# Designing an antibody Fv against GDP/GTP pyrophosphokinase

The target is GDP/GTP pyrophosphokinase from Enterobacterales, possibly a single domain of it.

Target sequence: MADSGEMLDEVRSQVFDDRVYVFTPKGDVVDLPAGSTPLDFAYHIHSDVGHRCIGAKIGGRIVPFTYQLQMGDQIEIITQKQPKP

Starting Fv, numbered sequentially along each chain: VH: QVHLVQSGSELKKPGASVKVSCKASGYTSRFRGAKWVRQAPGQGLEWMGWIIHYLDESAYAQGFTGRFVFSLDTSVDTAFLEISSLKTEDTGIYYCATEVTRRRRRRRGSDEFNIVWGRGTLVTVSS VL: QSVLTQPPSASGTPGQSVNISCSGSSSNIGRLFVYWYQQLPGTAPKLLIYRNNNRPSGVPDRFSGSKSDTSASLAISGLRSEDEADYYCATSDSYLLVDLFGGGTKLTVL

Predicted complex (target, then binder):
């Protein structure tokens, strides 16, 4: 039989592995599936943010789109501007 | 469940202004913003543009870049559309819509997504 | 200026299937997600299909969406009289960075 400590650690690990909690630049909390990327974050915020996404910064540093978000990251999405007339 | 409650019908004369409100209720997170859609009598749907809290910005479709102003007050979860210098061709129903994402409780995976619409605000501009 | 083209009308009999097409371009349907809305007479639009082929909760599985190249299709199987409505496709356009609606299709159930 697994002892209660091992069972609790497995439950904690599974819960942690399922979600990642990150922040917008304004400090709003965003709850995403584990393994989410900056583009996943952009679409979660709003579909138009996703459509316009051309890059991302975490902690002021540009990250590649293959970066997997980490708990507590603060993500800033870099977006295309709407074309002017 | 999220509901968008829009302000009541408006009857205006050309040259006047109108401000339509769109209040979200039942939101479990900060109101993200709104998209606005116009439907002239007997016509299809027409995107006017959007205001998005995350971006701190509004964008307006071609034809809506002058007299139309979107604003957002997140302290009361309300989006606003203001139309100045009203013209008779501004007559129509004005809808607000917002994206809603809900975490699945019993399944860990994809979140649920919907777009919720207000019931519309009829603005009639008549001499 | 981008356009999403839908047939202005469609019809079917109860129990049958109908497809409503939406033709666009490589800058919109070819690259970006397609959405479908239902507008019943005298009511606000309602989301039927999001991100090409997903249904929000409460939309029956007889509604389905698909996309190939620069075209999208809404399929309605087991047609019912309450399906009589206007149907709109929608997407963004990556070149113009604007949202687009199709012109709408009025579905009549005979």
């Amino acid at each position: 039989m697994a002892d209660s400590g091992e069972m609790l650690d497995e439950v904690r690990s599974q819960v942690f592995d399922d979600r990642v909690y990150v922040f917008t630049p304004k400090g709003d909390v965003v709850d995403l599936p584990a393994g989410s990327t900056p583009l996943d974050f952009a679409y979660h915020i709003h579909s138009d943010v996703g459509h316009r996404c051309i890059g991302a910064k975490i902690g002021g540093r540009i990250v590649p789109f293959t970066y997997q978000l980490q708990m507590g990251d603060q993500i800033e999405i870099i977006t295309q501007k709407q074309p002017k007339p | 469940q999220v509901h968008l409650v829009q302000s009541g019908s408006e009857l205006k004369k050309p040259g006047a202004s109108v401000k339509v409100s769109c209040k979200a209720s039942g939101y479990t997170s900060r109101f993200r913003g709104a998209k606005w859609v116009r439907q002239a009598p007997g016509q299809g749907l027409e995107w006017m543009g959007w205001i998005i809290h995350y971006l701190d910005e509004s964008a307006y479709a071609q034809g809506f870049t002058g007299r139309f102003v979107f604003s957002l007050d997140t302290s009361v979860d309300t989006a606003f559309l203001e139309i100045s210098s009203l013209k008779t061709e501004d007559t129509g129903i004005y809808y607000c819509a917002t994206e809603v994402t809900r975490r699945r409780r019993r399944r860990r995976g994809s979140d649920e997504f919907n777009i919720v619409w207000g019931r519309g605000t009829l603005v009639t501009v008549s001499s | 200026q981008s356009v999403l083209t839908q047939p202005p009308s469609a019809s079917g009999t109860p129990g049958q299937s109908v497809n409503i097409s939406c033709s666009g371009s490589s800058s919109n349907i070819g690259r970006l997600f397609v959405y479908w809305y239902q507008q019943l007479p005298g009511t606000a639009p309602k989301l039927l299909i999001y991100r090409n082929n997903n249904r929000p909760s409460g939309v029956p599985d007889r509604f389905s969406g698909s996309k190939s190249d620069t075209s999208a299709s809404l399929a309605i199987s087991g047609l019912r009289s309450e399906d009589e409505a206007d149907y709109y496709c929608a997407t963004s356009d990556s070149y113009l960075l604007v949202d687009l609606f199709g012109g709408g299709t009025k579905l009549t159930v005979l």

All structures and changes in binding described here are predictions, not measurements.

## Variant 1

Heavy-chain Glu99 hydrogen-bonds to target Ser47 and packs against His46, while heavy-chain Arg103 pairs with target Asp31 but lies near the like-charged Arg19. What happens with Glu99Ser and Arg103Ile in CDR-H3?

Result: The calculation strongly disfavors the pair, and the starting design remains the incumbent. No reliable pose emerges. Serine may be too short to replace glutamate, and isoleucine cannot form a salt bridge, but their effects are not separable.

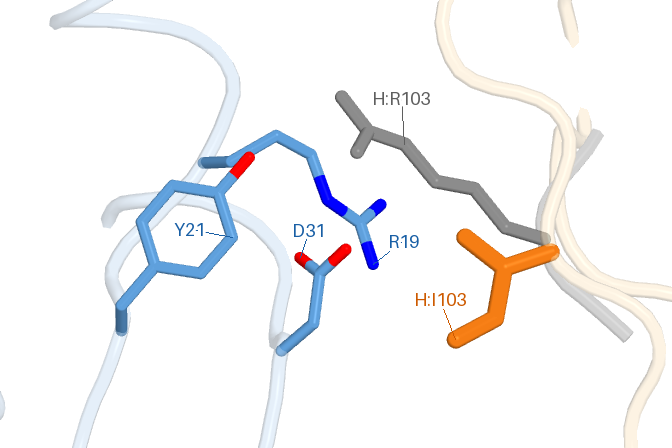
Heavy-chain Arg103Ile laid onto the earlier pose near target Arg19, Tyr21 and Asp31, with the old side chain gray, the new one orange and target residues blue. Throughout, dashed lines are the polar contacts of just the one model drawn; some don't hold up in repeat predictions, and the text doesn't count them.

## Variant 2

Heavy-chain Gly109, in CDR-H3, grazes target Arg19 and Pro33. Does Gly109Ser make a difference?

Result: It is predicted to be neutral and is not kept. The serine finds no lasting contact with the target.

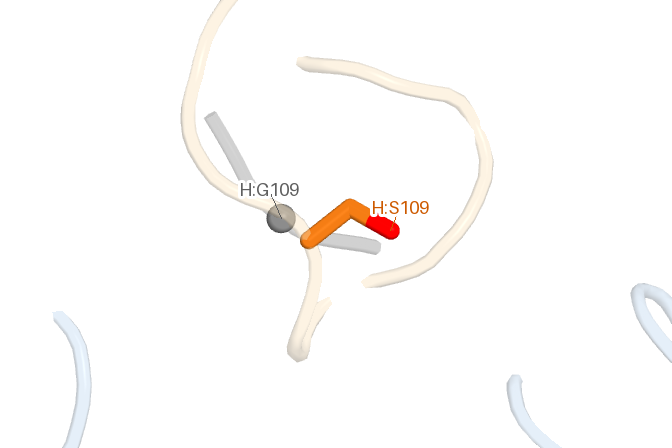
Heavy-chain Gly109Ser, with no target residue close enough to draw.

## Variant 3

In CDR-L3, light-chain Leu96 brushes target Pro83, and Leu97 rests against target Gln80 and Gln82. How do Leu96Pro and Leu97Ile fare?

Result: Predicted affinity hardly moves, so the incumbent stays. Pro96 skims target Gln82, Ile97 loses its contacts, and heavy-chain Arg108 loses its salt bridge to target Asp18. These contacts seem dispensable in this setting.

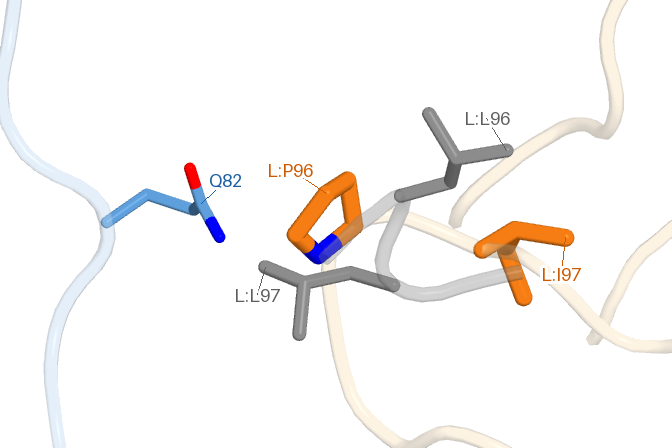
Light-chain Leu96Pro and Leu97Ile near target Gln82, with the old binder laid onto the new pose.

## Variant 4

Heavy-chain Tyr54, in CDR-H2, lies against target Thr24, Pro25, Ile45, Val49 and Ile77. Heavy-chain Asp111 pairs with target Arg19, and light-chain Tyr95 grazes target Pro83. What follows from Tyr54Glu, Asp111Glu and Tyr95Arg?

Result: The variant scores level with the incumbent and is set aside. Glu54 packs only on Ile45, Glu111 merely brushes target His44, and Arg95 has no steady partner. The contacts do not explain why so much loss is tolerated.

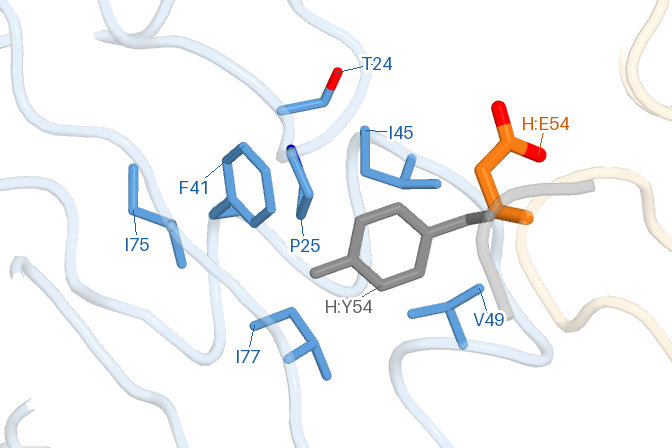
Heavy-chain Tyr54Glu among target Thr24, Pro25, Phe41, Ile45, Val49, Ile75 and Ile77.

## Variant 5

Light-chain Tyr35, in CDR-L1, lightly touches target Ser47, and light-chain Asp99, in CDR-L3, sits near the like-charged target Asp48. What do Tyr35Phe and Asp99Ser do?

Result: Together they are predicted to be neutral, and neither is kept. Phe35 grazes target Ser47 and His51, while Ser99 hydrogen-bonds to Asp48. Replacing repulsion with a hydrogen bond brings no net gain in this pairing.

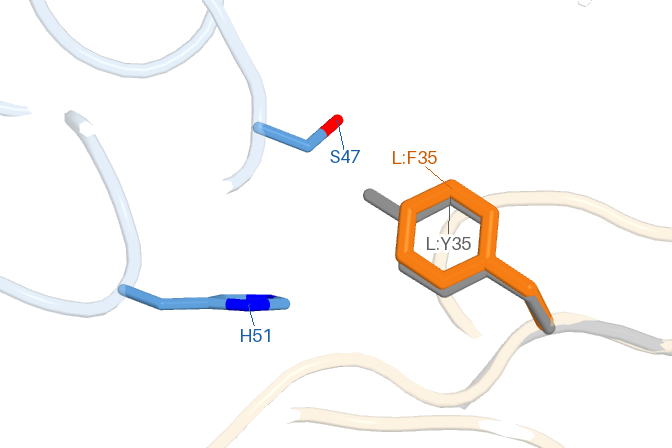
Light-chain Tyr35Phe beside target Ser47 and His51, with the old binder laid onto the new pose.

## Variant 6

Light-chain Leu96 has only a glancing contact with target Pro83. What is the effect of Leu96Gly?

Result: Predicted affinity falls, no dependable pose is found, and the mutation is dropped. Since proline was tolerated here in variant 3, glycine may make CDR-L3 too flexible.

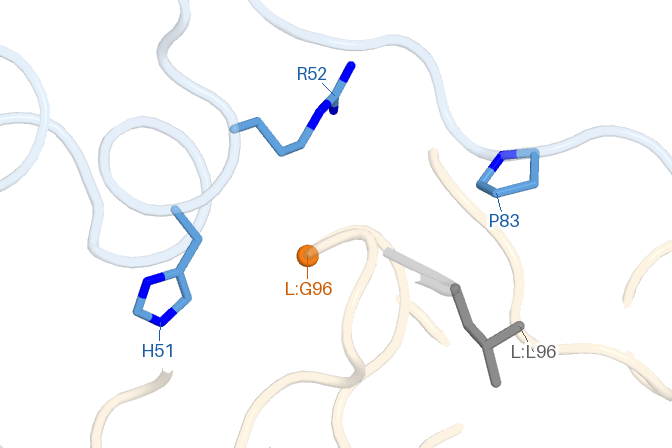
Light-chain Leu96Gly laid onto the earlier pose near target His51, Arg52 and Pro83.

## Variant 7

Light-chain Leu32, in CDR-L1, packs against His51 in a target helix. Does its isomer behave differently in Leu32Ile?

Result: The mutation is favored by the calculation, and this variant becomes the incumbent. Ile32 packs on the same histidine. Branching closer to the backbone may improve the fit or steady the loop, though the contacts do not show why.

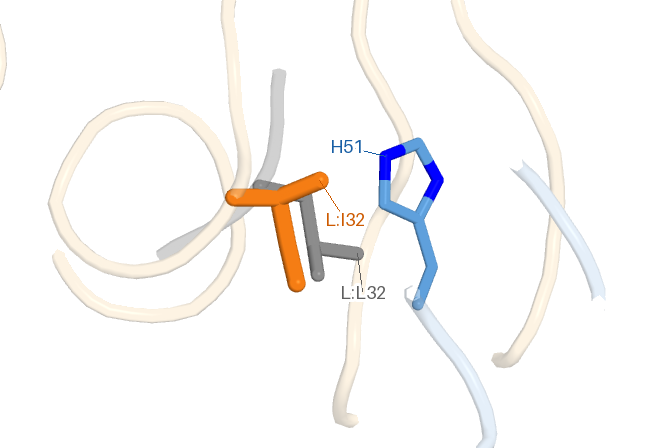
Light-chain Leu32Ile beside target His51.

## Variant 8

In the incumbent, heavy-chain Ile52 of CDR-H2 packs on target His46, and light-chain Tyr35 hydrogen-bonds to target Ser47. How are Ile52Lys and Tyr35Glu received?

Result: The variant scores far below the incumbent, lacks a reliable pose and is discarded. Either new charge could be costly to bury, as both give up water on entering an interface.

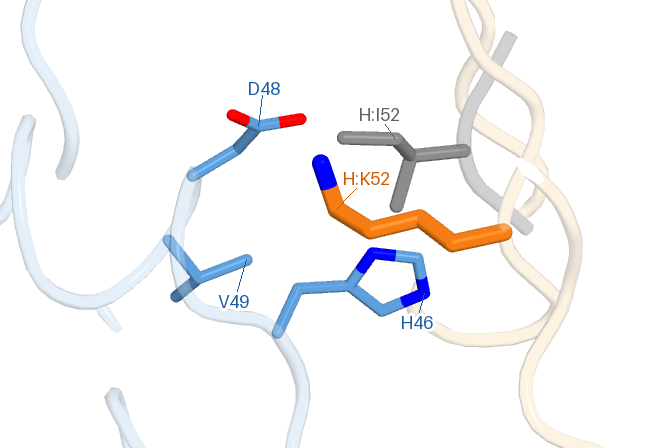
Heavy-chain Ile52Lys near target His46, Asp48 and Val49.

## Variant 9

Heavy-chain Arg107 has no steady target contact, heavy-chain Gly109 grazes target Arg19 and Pro33, and light-chain Asp99 still faces target Asp48. What comes of Arg107Asn, Gly109Ser and Asp99Asn?

Result: Predicted affinity rises, and all three are carried forward. Asn99 hydrogen-bonds to Asp48. Asn107 stays free and Ser109 touches the target only lightly, but the backbones of heavy-chain Arg108 and Ser110 now hydrogen-bond to Arg19, and heavy-chain Asp111 packs on Pro33.

A better-seated CDR-H3 and less repulsion may both contribute. No mutation earns the credit alone: Gly109Ser was neutral by itself, and Ser99 also bonded to Asp48 in variant 5 without a gain.

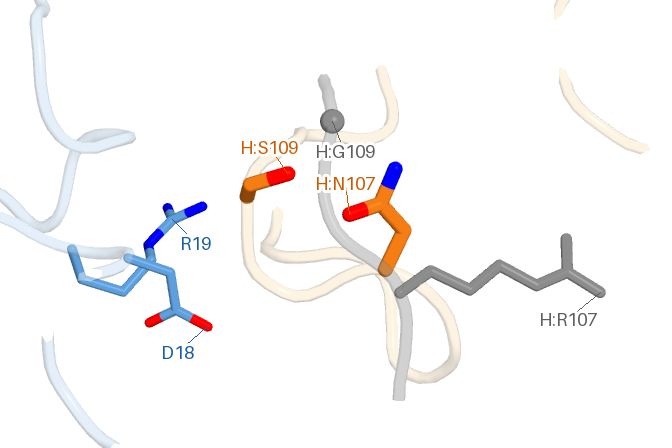
Heavy-chain Gly109Ser and Arg107Asn near target Asp18 and Arg19.

## Variant 10

Heavy-chain Lys35, in CDR-H1, forms a salt bridge with target Asp48 and packs on His46. What does Lys35Arg change?

Result: The calculation shows no preference, so lysine stays. Arginine keeps the salt bridge but loses the packing, suggesting that either positive side chain serves.

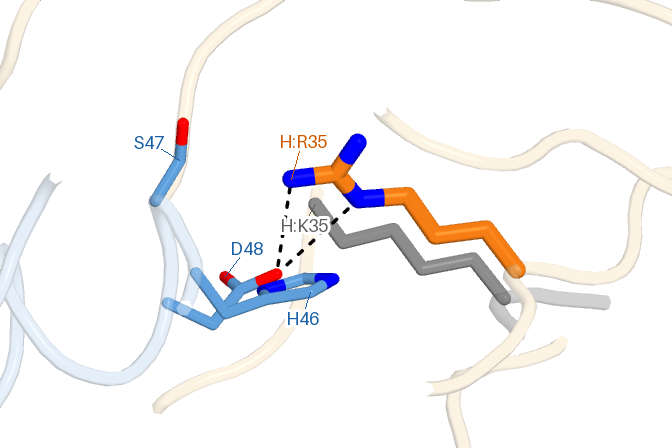
Heavy-chain Lys35Arg near target His46, Ser47 and Asp48.

## Variant 11

Heavy-chain Tyr54 now packs on target Thr24, Pro25, Phe41 and Ile45 and hydrogen-bonds to the Ile77 backbone. Heavy-chain Arg103 engages target Arg19, Tyr21 and Asp31. Where do Tyr54Gly and Arg103Ile lead?

Result: The pair is predicted to be deleterious and is not adopted. Gly54 loses contact, Ile103 only packs on Asp31, and the pose shifts. Heavy-chain Arg105 takes up a salt bridge to Asp31, but backbone hydrogen bonds to target Lys26 and Arg19 disappear. Glutamate was tolerated at position 54 in variant 4, so the cause may be having no side chain there, losing Arg103, or both.

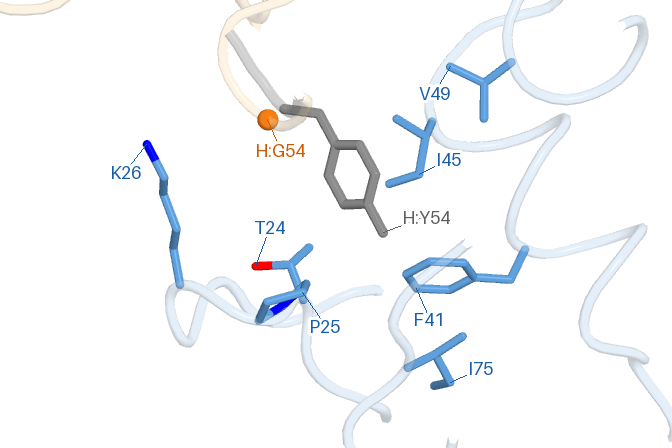
Heavy-chain Tyr54Gly among target Thr24, Pro25, Lys26, Phe41, Ile45, Val49 and Ile75.

## Variant 12

Light-chain Ile32 packs on target His51, light-chain Arg51 grazes target Tyr43 and Ser47, and light-chain Leu97 lies along target Gln80 through Pro83. What about Ile32Leu, Arg51Gln and Leu97Thr?

Result: This combination scores below the incumbent, which is retained. None of the new residues holds a steady contact, and heavy-chain Trp50 comes away from target Asp48 and Arg52. Undoing the mutation from variant 7 probably contributes, although the others may too.

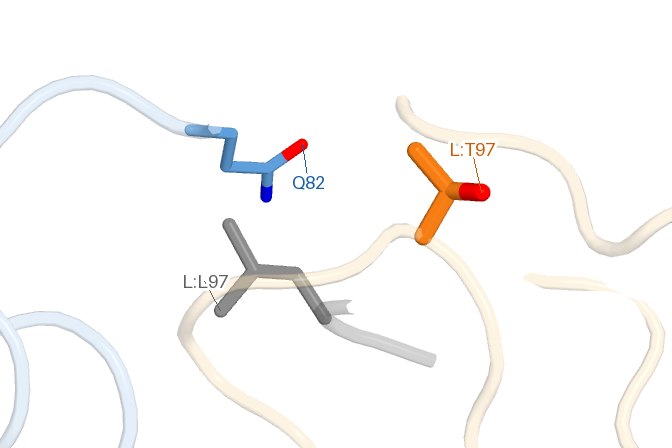
Light-chain Leu97Thr near target Gln82, with the old binder laid onto the new pose.

## Variant 13

Heavy-chain Arg32 brushes target His44 and Ile45, heavy-chain Ala59 grazes target Gln82, and light-chain Leu97 follows the target's Gln80 loop. How do Arg32Leu, Ala59Pro and Leu97Val compare?

Result: They are disfavored by the calculation and left behind. Val97 keeps the loop contacts and adds target Arg52, which Pro59 also grazes. Leu32 has no steady partner, and heavy-chain Glu57 loses its salt bridge to Arg52. The heavy-chain mutations seem the likelier cause, perhaps because proline distorts CDR-H2 or leucine's side chain cannot donate hydrogen bonds.

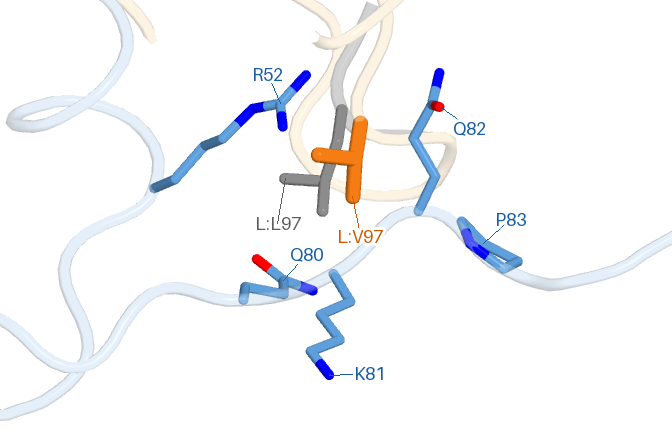
Light-chain Leu97Val near target Arg52, Gln80, Lys81, Gln82 and Pro83.

## Variant 14

Heavy-chain Arg32, in CDR-H1, still only skims target His44 and Ile45, while heavy-chain Thr101, in CDR-H3, packs on His44. What do Arg32Lys and Thr101Val bring?

Result: The pair is predicted to be beneficial and joins the incumbent. Lys32 packs on Ile45 and hydrogen-bonds to the backbones of His44 and Ile45. Val101 keeps the His44 contact, though heavy-chain Lys35 no longer packs on target His46. Lysine may suit exposed carbonyls at the helix end, and valine spares a hydroxyl from possible burial, but neither is tested alone.

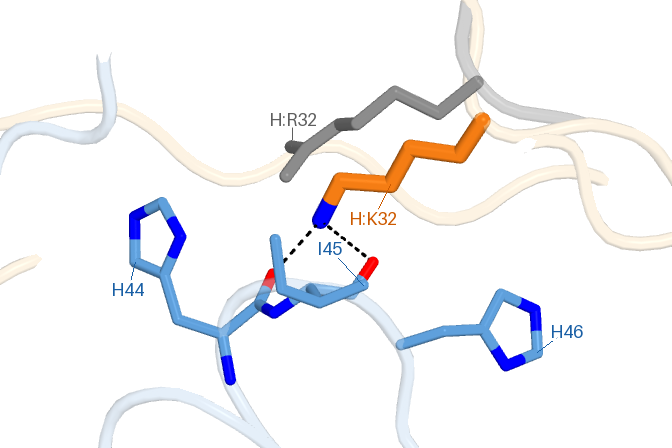
Heavy-chain Arg32Lys near target His44, Ile45 and His46.

## Variant 15

Heavy-chain Glu99 packs on target His46 and Ser47 and hydrogen-bonds to both the backbone and side chain of Ser47. What is the outcome of Glu99Pro?

Result: Predicted affinity falls sharply, no trustworthy pose remains, and glutamate is kept. Proline cannot supply those side-chain hydrogen bonds and may also distort CDR-H3. Together with variant 1, this suggests that Glu99 is an anchor.

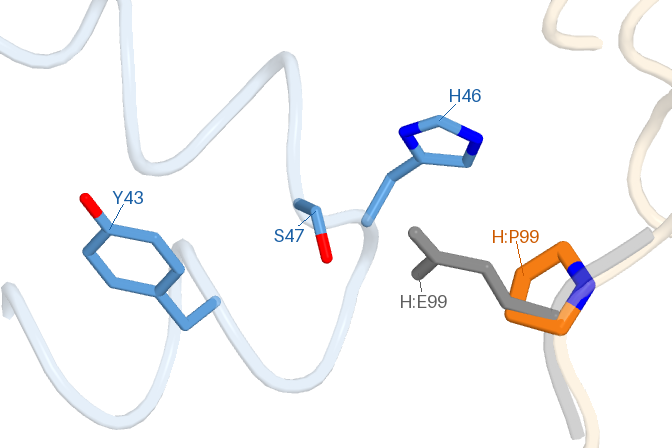
Heavy-chain Glu99Pro laid onto the earlier pose near target Tyr43, His46 and Ser47.

## The final design

Variant 14 is the best overall. It carries heavy-chain Arg32Lys, Thr101Val, Arg107Asn and Gly109Ser, with light-chain Leu32Ile and Asp99Asn. It scores far above the start, although its modelled interface is only moderately confident.

Final sequence: VH: QVHLVQSGSELKKPGASVKVSCKASGYTSRFKGAKWVRQAPGQGLEWMGWIIHYLDESAYAQGFTGRFVFSLDTSVDTAFLEISSLKTEDTGIYYCATEVVRRRRRNRSSDEFNIVWGRGTLVTVSS VL: QSVLTQPPSASGTPGQSVNISCSGSSSNIGRIFVYWYQQLPGTAPKLLIYRNNNRPSGVPDRFSGSKSDTSASLAISGLRSEDEADYYCATSDSYLLVNLFGGGTKLTVL

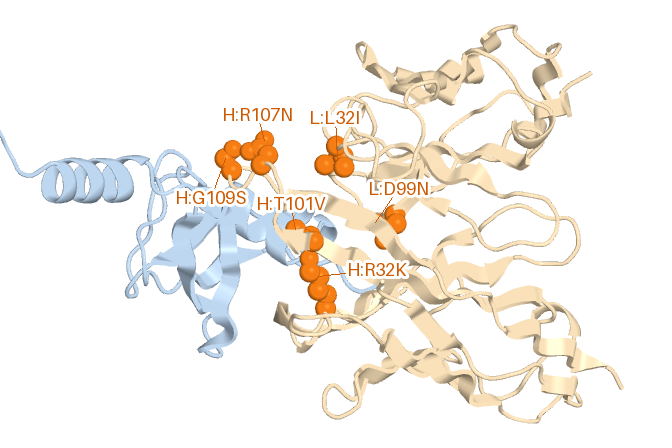
The final complex, with the target pale blue, the binder pale orange and side chains that differ from the start as orange spheres.

## What this target wants from a binder

The predictions favor a binder centered on the target stretch from Tyr43 to Arg52. The best-supported choices are heavy-chain Glu99 against target Ser47 and light-chain Ile32 against target His51. Target Asp48 is well served by lysine or arginine at heavy-chain 35. Within combinations, the predictions also favor neutral light-chain Asn99 beside Asp48, and heavy-chain Lys32 and Val101 around target His44 and Ile45.

Around this center, the model places heavy-chain Tyr54 on a largely nonpolar patch, though it appears replaceable, and light-chain Leu97 along the target's Gln80 loop. Heavy-chain Arg30, Asp56, Glu57 and Arg103 complement target Asp28, Lys26, Arg52 and Asp31, respectively, while the CDR-H3 backbone bonds to target Arg19. None of these is tested in isolation.

The calculations argue against proline at heavy-chain 99 and glycine at light-chain 96. With less certainty, since the mutations came in groups, they also disfavor serine at heavy-chain 99, charges at heavy-chain 52 and light-chain 35, and isoleucine in place of heavy-chain Arg103.